Engineer: A tryptophan on a strand, with a short helix-and-loop surface nearby, is the most distinctive residue of this site. The target is an ADF-H domain-containing protein from sordariomyceta, and the binder is a nanobody, numbered sequentially along its chain.

Target: MLGCHHPSAMNGLDAPEIAAAYEAVRSDKDTTNWLLVSHAAGSGQKLTLSRTGSGGVAELSSALDDAQVQYGYARVEYANDKESRRVKFVLVVWIGEGTGVMRKARVSVESGDVKRALAHHSIAVTASDRADLDEGDLVARLRKVGGADYNGGRG

Starting nanobody: QVQLQESGGGLVQAGGSLRLSCAASRSIDPNLARNWYRQPPGMQRELVATILRSGRPVYADSVKGRFTISRDRARNTVYLQMNSLKPEDTGVYYCNAGKIPFISPGYPNYWGQGTQVTVSS

The two are predicted to dock like this:
Amino acid sequence: MLGCHHPSAMNGLDAPEIAAAYEAVRSDKDTTNWLLVSHAAGSGQKLTLSRTGSGGVAELSSALDDAQVQYGYARVEYANDKESRRVKFVLVVWIGEGTGVMRKARVSVESGDVKRALAHHSIAVTASDRADLDEGDLVARLRKVGGADYNGGRG
Amino acid sequence: QVQLQESGGGLVQAGGSLRLSCAASRSIDPNLARNWYRQPPGMQRELVATILRSGRPVYADSVKGRFTISRDRARNTVYLQMNSLKPEDTGVYYCNAGKIPFISPGYPNYWGQGTQVTVSS
Repeated sequence: MLGCHHPSAMNGLDAPEIAAAYEAVRSDKDTTNWLLVSHAAGSGQKLTLSRTGSGGVAELSSALDDAQVQYGYARVEYANDKESRRVKFVLVVWIGEGTGVMRKARVSVESGDVKRALAHHSIAVTASDRADLDEGDLVARLRKVGGADYNGGRG
Repeated sequence: QVQLQESGGGLVQAGGSLRLSCAASRSIDPNLARNWYRQPPGMQRELVATILRSGRPVYADSVKGRFTISRDRARNTVYLQMNSLKPEDTGVYYCNAGKIPFISPGYPNYWGQGTQVTVSS
């Protein structure tokens, strides 16, 4: 049967470290609120969990490497109104300006696999500049798509 | 300093069971995950199972359905129940409390000394 597909085993996304970090970021009981997936050193095309943290999108943005393609996943919390707050999740596709042409060419397919592994996110942002990850701008984008969220769009 | 002590390793026939224990010398920051790693002969250390602050377990695909991680908070102890053991489960098993699976400056990261598990065919 030629249709059997195992993408996670081929690129490292099935690693339990990534699953554990993802569950931690999604949990409101855990202070971890971002994770970063990068290529493993010396491994070719294999992705691995390289960092996590609790300092939000600003800390994630600081951890990005201008010489790499990296994938971030962050919990973003913002005031919905005076009495309620929203929690949303952002996927970041980081394409550092110093990244080689051959590495950049793999991003389209690779990011699809990452999006499936980190499936619960409200927006995905492709960025080559840290200014693209300004938290205020991300929150504004999250507010615009919030009505299409879960449970009939009750925001 | 927190010390972690593994116990429960040994020699077992394929298909058998073992229960590993990881006792901490004192209470550990609940924000640190509690983890089991193993190092098979001639291979790199790999994450086997994690129990998060929430109590949610995460497992490597190779052990899902056979291994169960659990925690006794009152005893500062984490367990790994290993059922249906296979020769490929042979290795040194290490318990760990730390950020998953990332070592960051300024974050505690505690390791036990390891316990040998040998599964004979």

How do they meet?

Analyst: The structures and binding effects here are all model predictions, not experimental observations. The nanobody's framework Leu47 and Ala60 and CDR2 Leu52 and Val58 cover the target helix running from Pro16 to Ala24, where binder Arg56 forms a salt bridge with Glu23. CDR3 reaches the target's Glu17, Thr32 and Leu49. Each round is compared with the best design so far, the parent sequence.

Engineer: What happens with I28L in CDR1, plus P101F and F102L in CDR3?

Analyst: Predicted binding is sharply reduced, and the parent stays. Pro101 rests against the target's Glu17 and Leu49, while Ile28 and Phe102 make no lasting contact. The variant has no reliable placement. Swapping a rigid proline for a bulky ring may disrupt the loop, but that replacement isn't isolated.

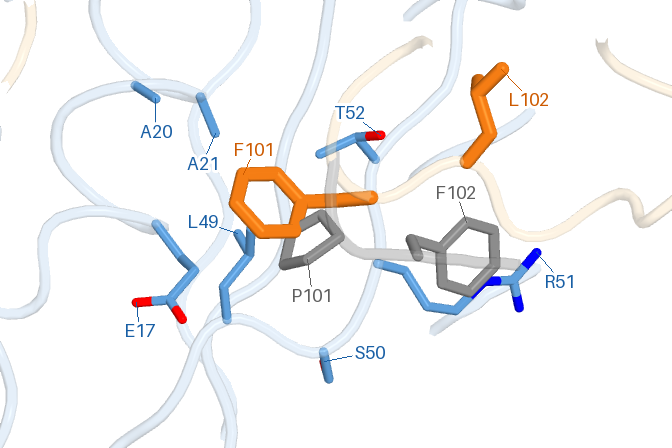
P101F and F102L near target Glu17, Leu49 and Thr52, with old side chains gray, new ones orange and target residues blue. Here and below, any dashes link polar atoms that lie close in one sampled model; the text follows the consensus of the predictions, so the two can differ.

Engineer: What about N31T in CDR1?

Analyst: It ranks worse and is dropped. Binder Asn31 grazes the target's Thr31, and the shorter, branched threonine loses that touch. So faint a contact hardly explains the result.

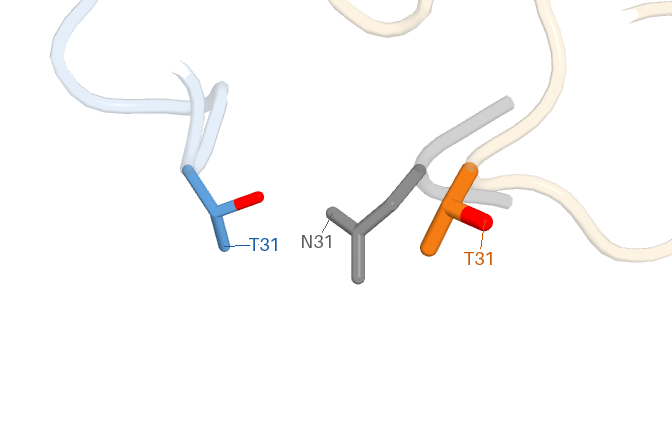
N31T beside target Thr31.

Engineer: And F102N in CDR3?

Analyst: It outperforms the parent by a wide margin in silico and is carried forward. Neither residue holds a contact with the target, but the backbone of binder Ile100 gains a hydrogen bond to target Thr52. Trading an unengaged aromatic ring for a small polar group may let the loop settle against that strand.

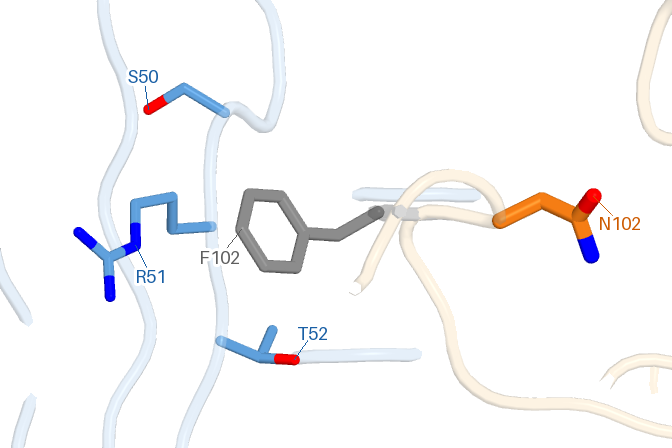
F102N near target Ser50, Arg51 and Thr52.

Engineer: How does N31T fare on this new parent?

Analyst: It again comes out behind in the prediction. The same light touch on target Thr31 disappears, so binder Asn31 stays, favored over threonine in both backgrounds.

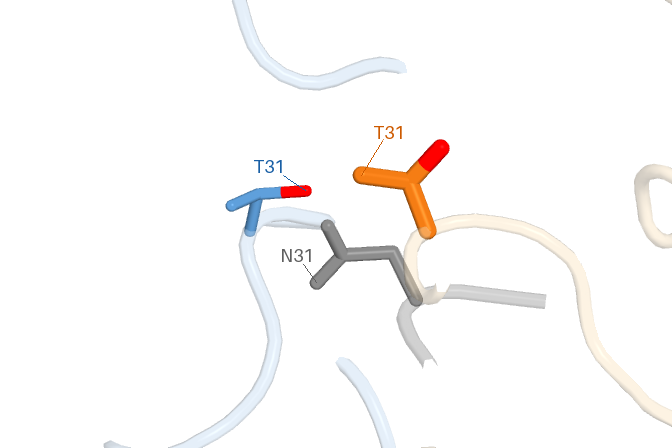
N31T with target Thr31.

Engineer: What does K99N do in CDR3?

Analyst: It is expected to hurt, and isn't kept. Lys99 hydrogen-bonds to target Thr32, whereas the shorter asparagine only brushes Thr52. Binder Ser104 gains a bond to that residue's backbone, but Pro101 loses contact with target Arg51. In this loop, lysine's reach seems useful.

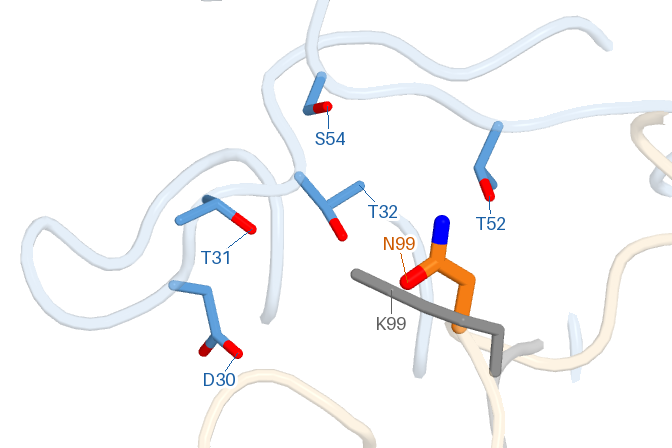
K99N near target Thr31, Thr32 and Thr52.

Engineer: Suppose we combine I28L, V58I in CDR2 and Y107F in CDR3.

Analyst: The combination underperforms in silico, so the parent stands. Position 28 remains unengaged. Ile58 extends valine's contact with target Ala19 and Ala20 to Pro16 and Glu23, but binder Ala60 loses Pro16. Phe107, lacking the hydroxyl, gives up tyrosine's faint contact with target Ser54. No single replacement can be blamed.

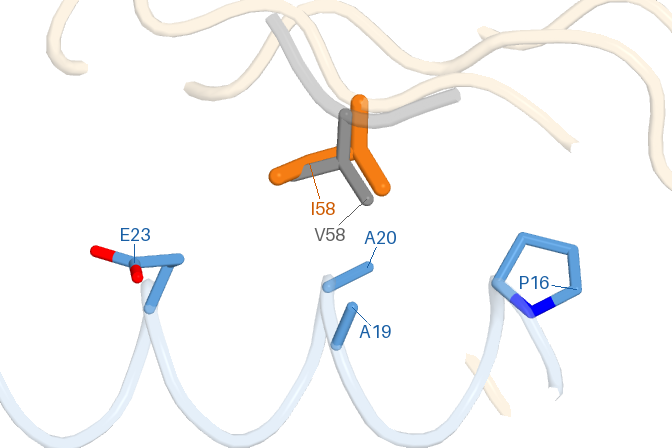
V58I against target Pro16, Ala19, Ala20 and Glu23.

Engineer: What about R53G in CDR2, together with K99N and P101G?

Analyst: Predicted binding is improved, and all three enter the parent sequence. Arg53 only skims target Lys29, whereas Gly53 bonds through its backbone to target Asp30, as binder Ser54 now does. Asn99 hydrogen-bonds to target Thr31 as well as Thr32. Gly101 trades proline's contacts with target Leu49, Arg51 and Thr52 for a main-chain hydrogen bond with Thr52. Binder Asn31 also settles against Lys29, and Tyr107 bonds to the backbone of target Ser54.

Glycine is flexible and has the backbone NH that proline lacks, which may permit a closer approach. Since K99N alone ranks worse, its effect may depend on its companions.

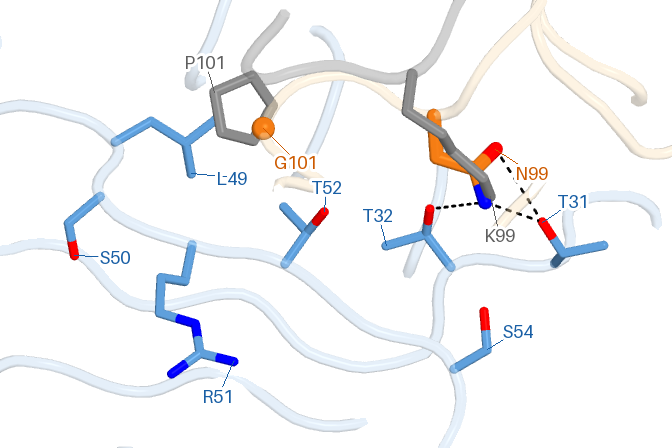
P101G and K99N near target Thr31, Thr32, Leu49 and Thr52.

Engineer: How do N99D, G101E and S104D in CDR3 do?

Analyst: They rank far worse and are discarded. The parent's Asn99 bonds to target Thr31 and Thr32, Gly101 pairs with Thr52, and Ser104 lightly meets Arg51. The variant's binding geometry is uncertain. Added negative charge may suit this rather acidic site poorly, or glutamate may crowd the strand.

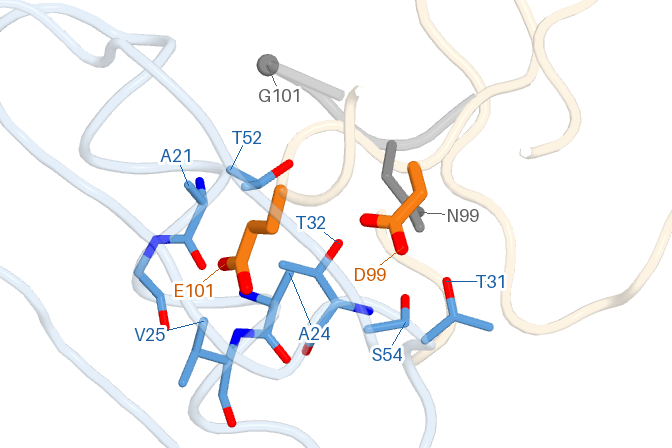
G101E and N99D overlaid on the earlier design's pose, near target Ala21, Ala24, Thr32 and Thr52.

Engineer: What comes of L52G and G53Q in CDR2, with Y107R?

Analyst: Predicted binding falls steeply, and the parent remains. Leu52 lies against target Glu23 and Ala24, Gly53 bonds to Asp30, and Tyr107 rests on target Ser54, bonding to its backbone and to Glu59. No dependable complex emerges for the variant. Removing leucine's nonpolar cover from the helix is one plausible cause.

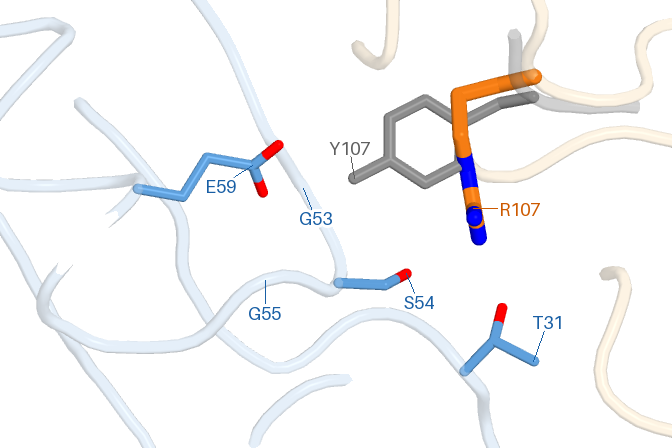
Y107R overlaid on the earlier design's pose, near target Ser54 and Glu59.

Engineer: And V58M alone?

Analyst: It ranks worse, so valine stays. Methionine keeps the contacts with target Ala19 and Ala20 and adds Glu23. Those alanines present a shallow surface, which a compact side chain probably fits better than a long, flexible one.

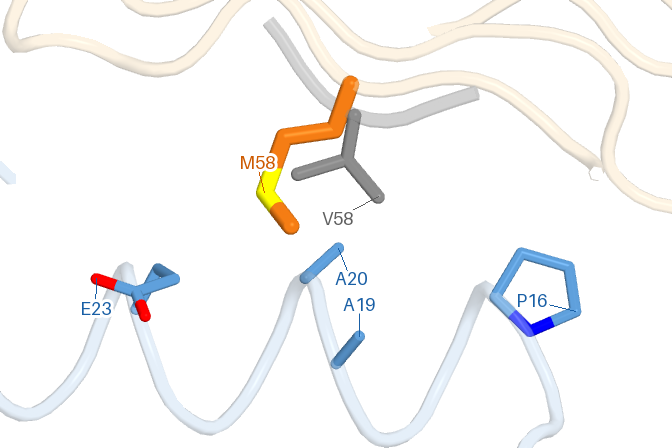
V58M beside target Pro16, Ala19, Ala20 and Glu23.

Engineer: What does Y107V do?

Analyst: It comes out ahead in the prediction and joins the parent sequence. Valine gives up tyrosine's hydrogen bonds to target Ser54 and Glu59, merely grazing the serine, and binder Asn99 loses its bond to Thr32. However, binder Ile103 now nestles against target Trp34 and pairs backbones with Thr52, while Ser104 bonds to the backbone of target Ser54. Removing the ring may let the rest of CDR3 lie along the strand.

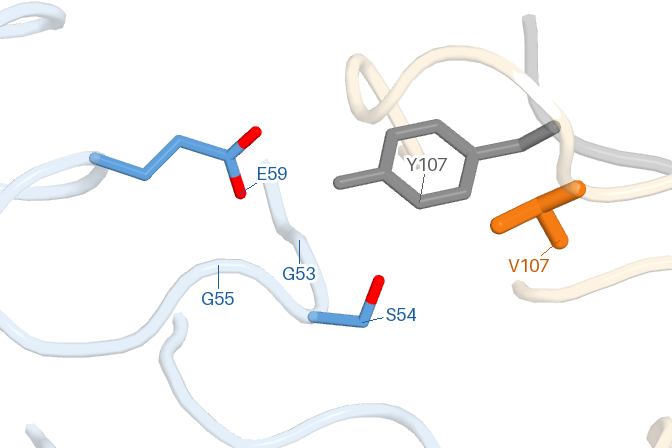
Y107V near target Gly53, Ser54, Gly55 and Glu59.

Engineer: What about V58I, G101P and I103T together?

Analyst: They underperform badly in silico and aren't kept. Ile58 exchanges target Ala19 for Pro16. Pro101 touches target Leu49 and Arg51 and still bonds to Thr52, though no longer backbone to backbone. Thr103 retains Arg51 but loses Trp34 and its own pairing with Thr52. Binder Ile100 and Asn102 also lose their bonds to Thr52, and Thr50 leaves target Ala20. The loop seems to peel off the strand, though the cause isn't isolated.

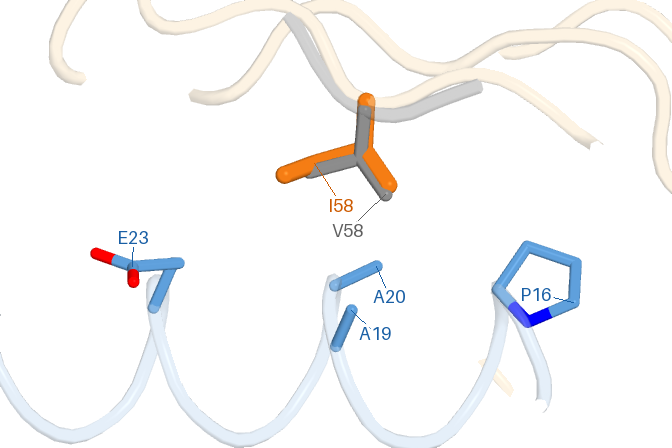
V58I near target Pro16, Ala19, Ala20 and Glu23.

Engineer: How about T50A and G53L in CDR2, with I100V in CDR3?

Analyst: That set is expected to hurt considerably, so the parent holds. Ala50 loses threonine's contact with target Ala20. Leu53 loses the bond to Asp30 and just brushes Glu23. Val100 shifts from target Glu17 to Ala20 and drops the bond to Thr52. Binder Leu52 slides from Ala24 to Ala20, Ser54 releases Asp30, and Val58 leaves Ala19. This suggests the whole binder shifts along the helix.

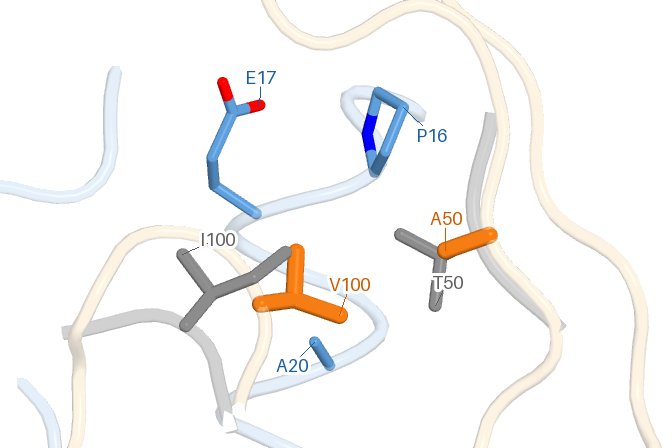
I100V and T50A near target Pro16, Glu17 and Ala20, with the old binder overlaid on the new pose.

Engineer: What happens with Y59F in CDR2, plus G101W and S104D?

Analyst: They rank much worse and are set aside. In the parent, Tyr59 grazes target Pro16, Gly101 pairs with Thr52, and Ser104 hydrogen-bonds to target Ser54 and Glu59. The variant can't be placed with confidence. Tryptophan may not fit against the strand, and aspartate would lose serine's hydrogen-bond donor while facing a negative charge.

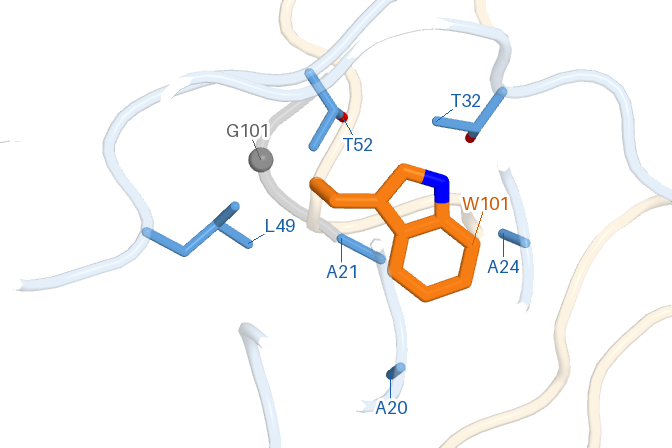
G101W overlaid on the earlier design's pose, near target Ala21, Ala24, Leu49 and Thr52.

Engineer: And S54N in CDR2?

Analyst: Predicted binding is greatly reduced, so serine stays. Binder Ser54 bonds through its backbone to target Asp30, and with asparagine no convincing arrangement appears. Asparagine could offer the same backbone bond, so its extra size or different conformational preferences may be responsible.

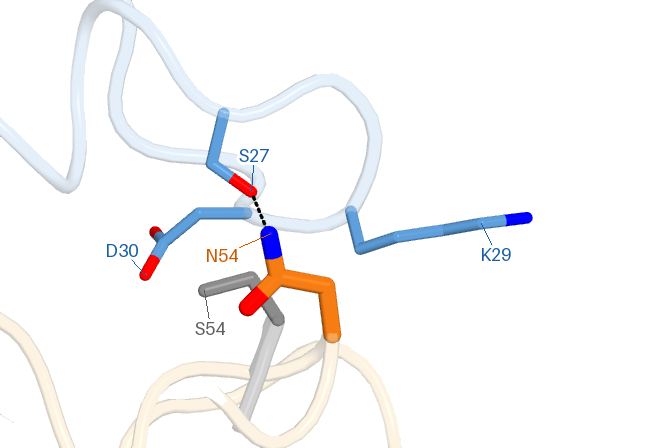
S54N near target Ser27, Lys29 and Asp30.

Engineer: What about V107I?

Analyst: Predicted binding is essentially unchanged, and valine is retained. Isoleucine keeps the faint touch on target Ser54 and adds another on Thr31. This position appears to tolerate either branched aliphatic residue.

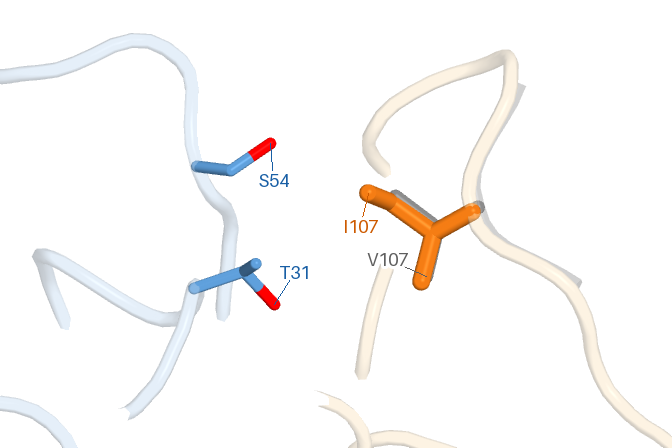
V107I beside target Thr31 and Ser54.

Engineer: And I103F in CDR3?

Analyst: It ranks about level, so isoleucine stays. Phenylalanine preserves the contacts with target Trp34 and Arg51 and the pairing with Thr52, and also reaches Glu59 and Ala63. There seems to be room for a ring, but the wider contact brings no predicted gain.

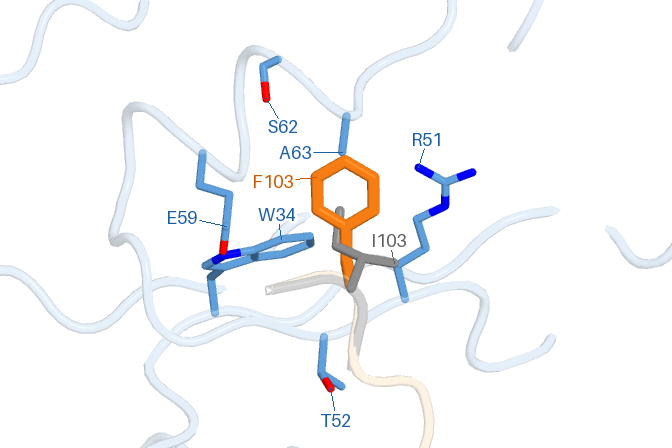
I103F among target Trp34, Arg51, Thr52, Glu59 and Ala63.

Engineer: What do T50N, G101N and I103M do together?

Analyst: They come out far behind in the prediction and are dropped. The parent's Thr50 meets target Ala20, Gly101 pairs with Thr52, and Ile103 lies against Trp34 and Arg51. The variant has no trustworthy model of binding. Crowding at 101 is plausible, but the other replacements could contribute.

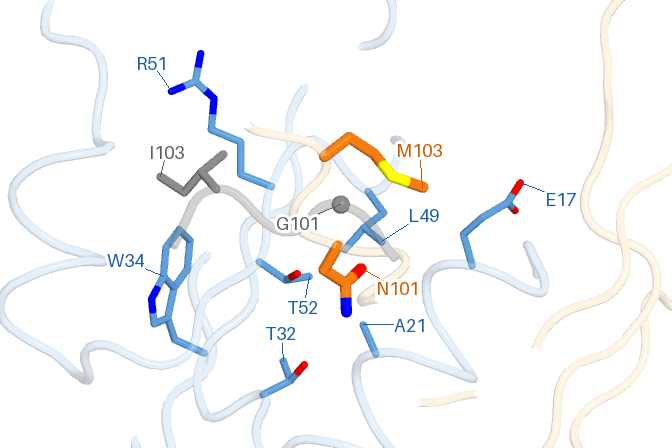
G101N and I103M overlaid on the earlier design's pose, near target Trp34, Leu49, Arg51 and Thr52.

Engineer: Which design is best overall?

Analyst: The one carrying R53G, K99N, P101G, F102N and Y107V. It ranks far better than the start, with a confidently predicted interface.

Final nanobody: QVQLQESGGGLVQAGGSLRLSCAASRSIDPNLARNWYRQPPGMQRELVATILGSGRPVYADSVKGRFTISRDRARNTVYLQMNSLKPEDTGVYYCNAGNIGNISPGVPNYWGQGTQVTVSS

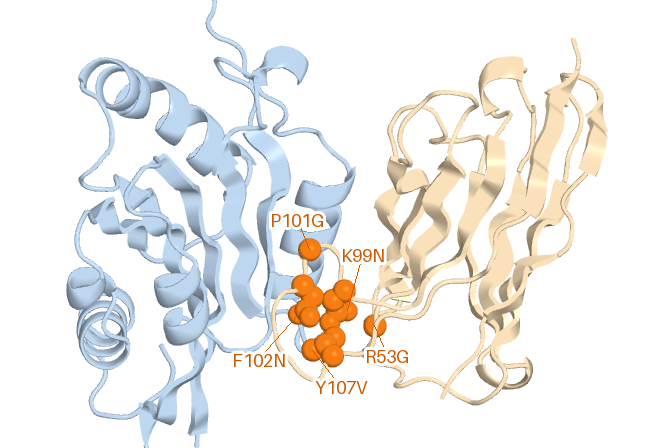
The final complex, with the target pale blue, the binder pale orange and side chains differing from the start as orange spheres.

Engineer: So what does this target want from a binder?

Analyst: The predictions favor a CDR3 whose backbone, from 100 to 103, hydrogen-bonds with target Thr52. That goes with glycine at 101, asparagine at 102, isoleucine or phenylalanine at 103 against target Trp34, and valine or isoleucine at 107. In that loop, Asn99 bonds to target Thr31, and Ser104 to target Ser54 and Glu59.

On the target helix, they favor cover from binder Leu47, Thr50, Leu52, Ala60 and a compact Val58, with Arg56 paired to Glu23. Beside the target's loop, they favor small binder residues, Gly53 and Ser54, bonding to Asp30, with Asn31 against Lys29.

They disfavor threonine at 31, asparagine at 54 and methionine at 58. Larger residues at 53 or 101 and added acidic groups in CDR3 also look risky, though that evidence comes only from combined replacements.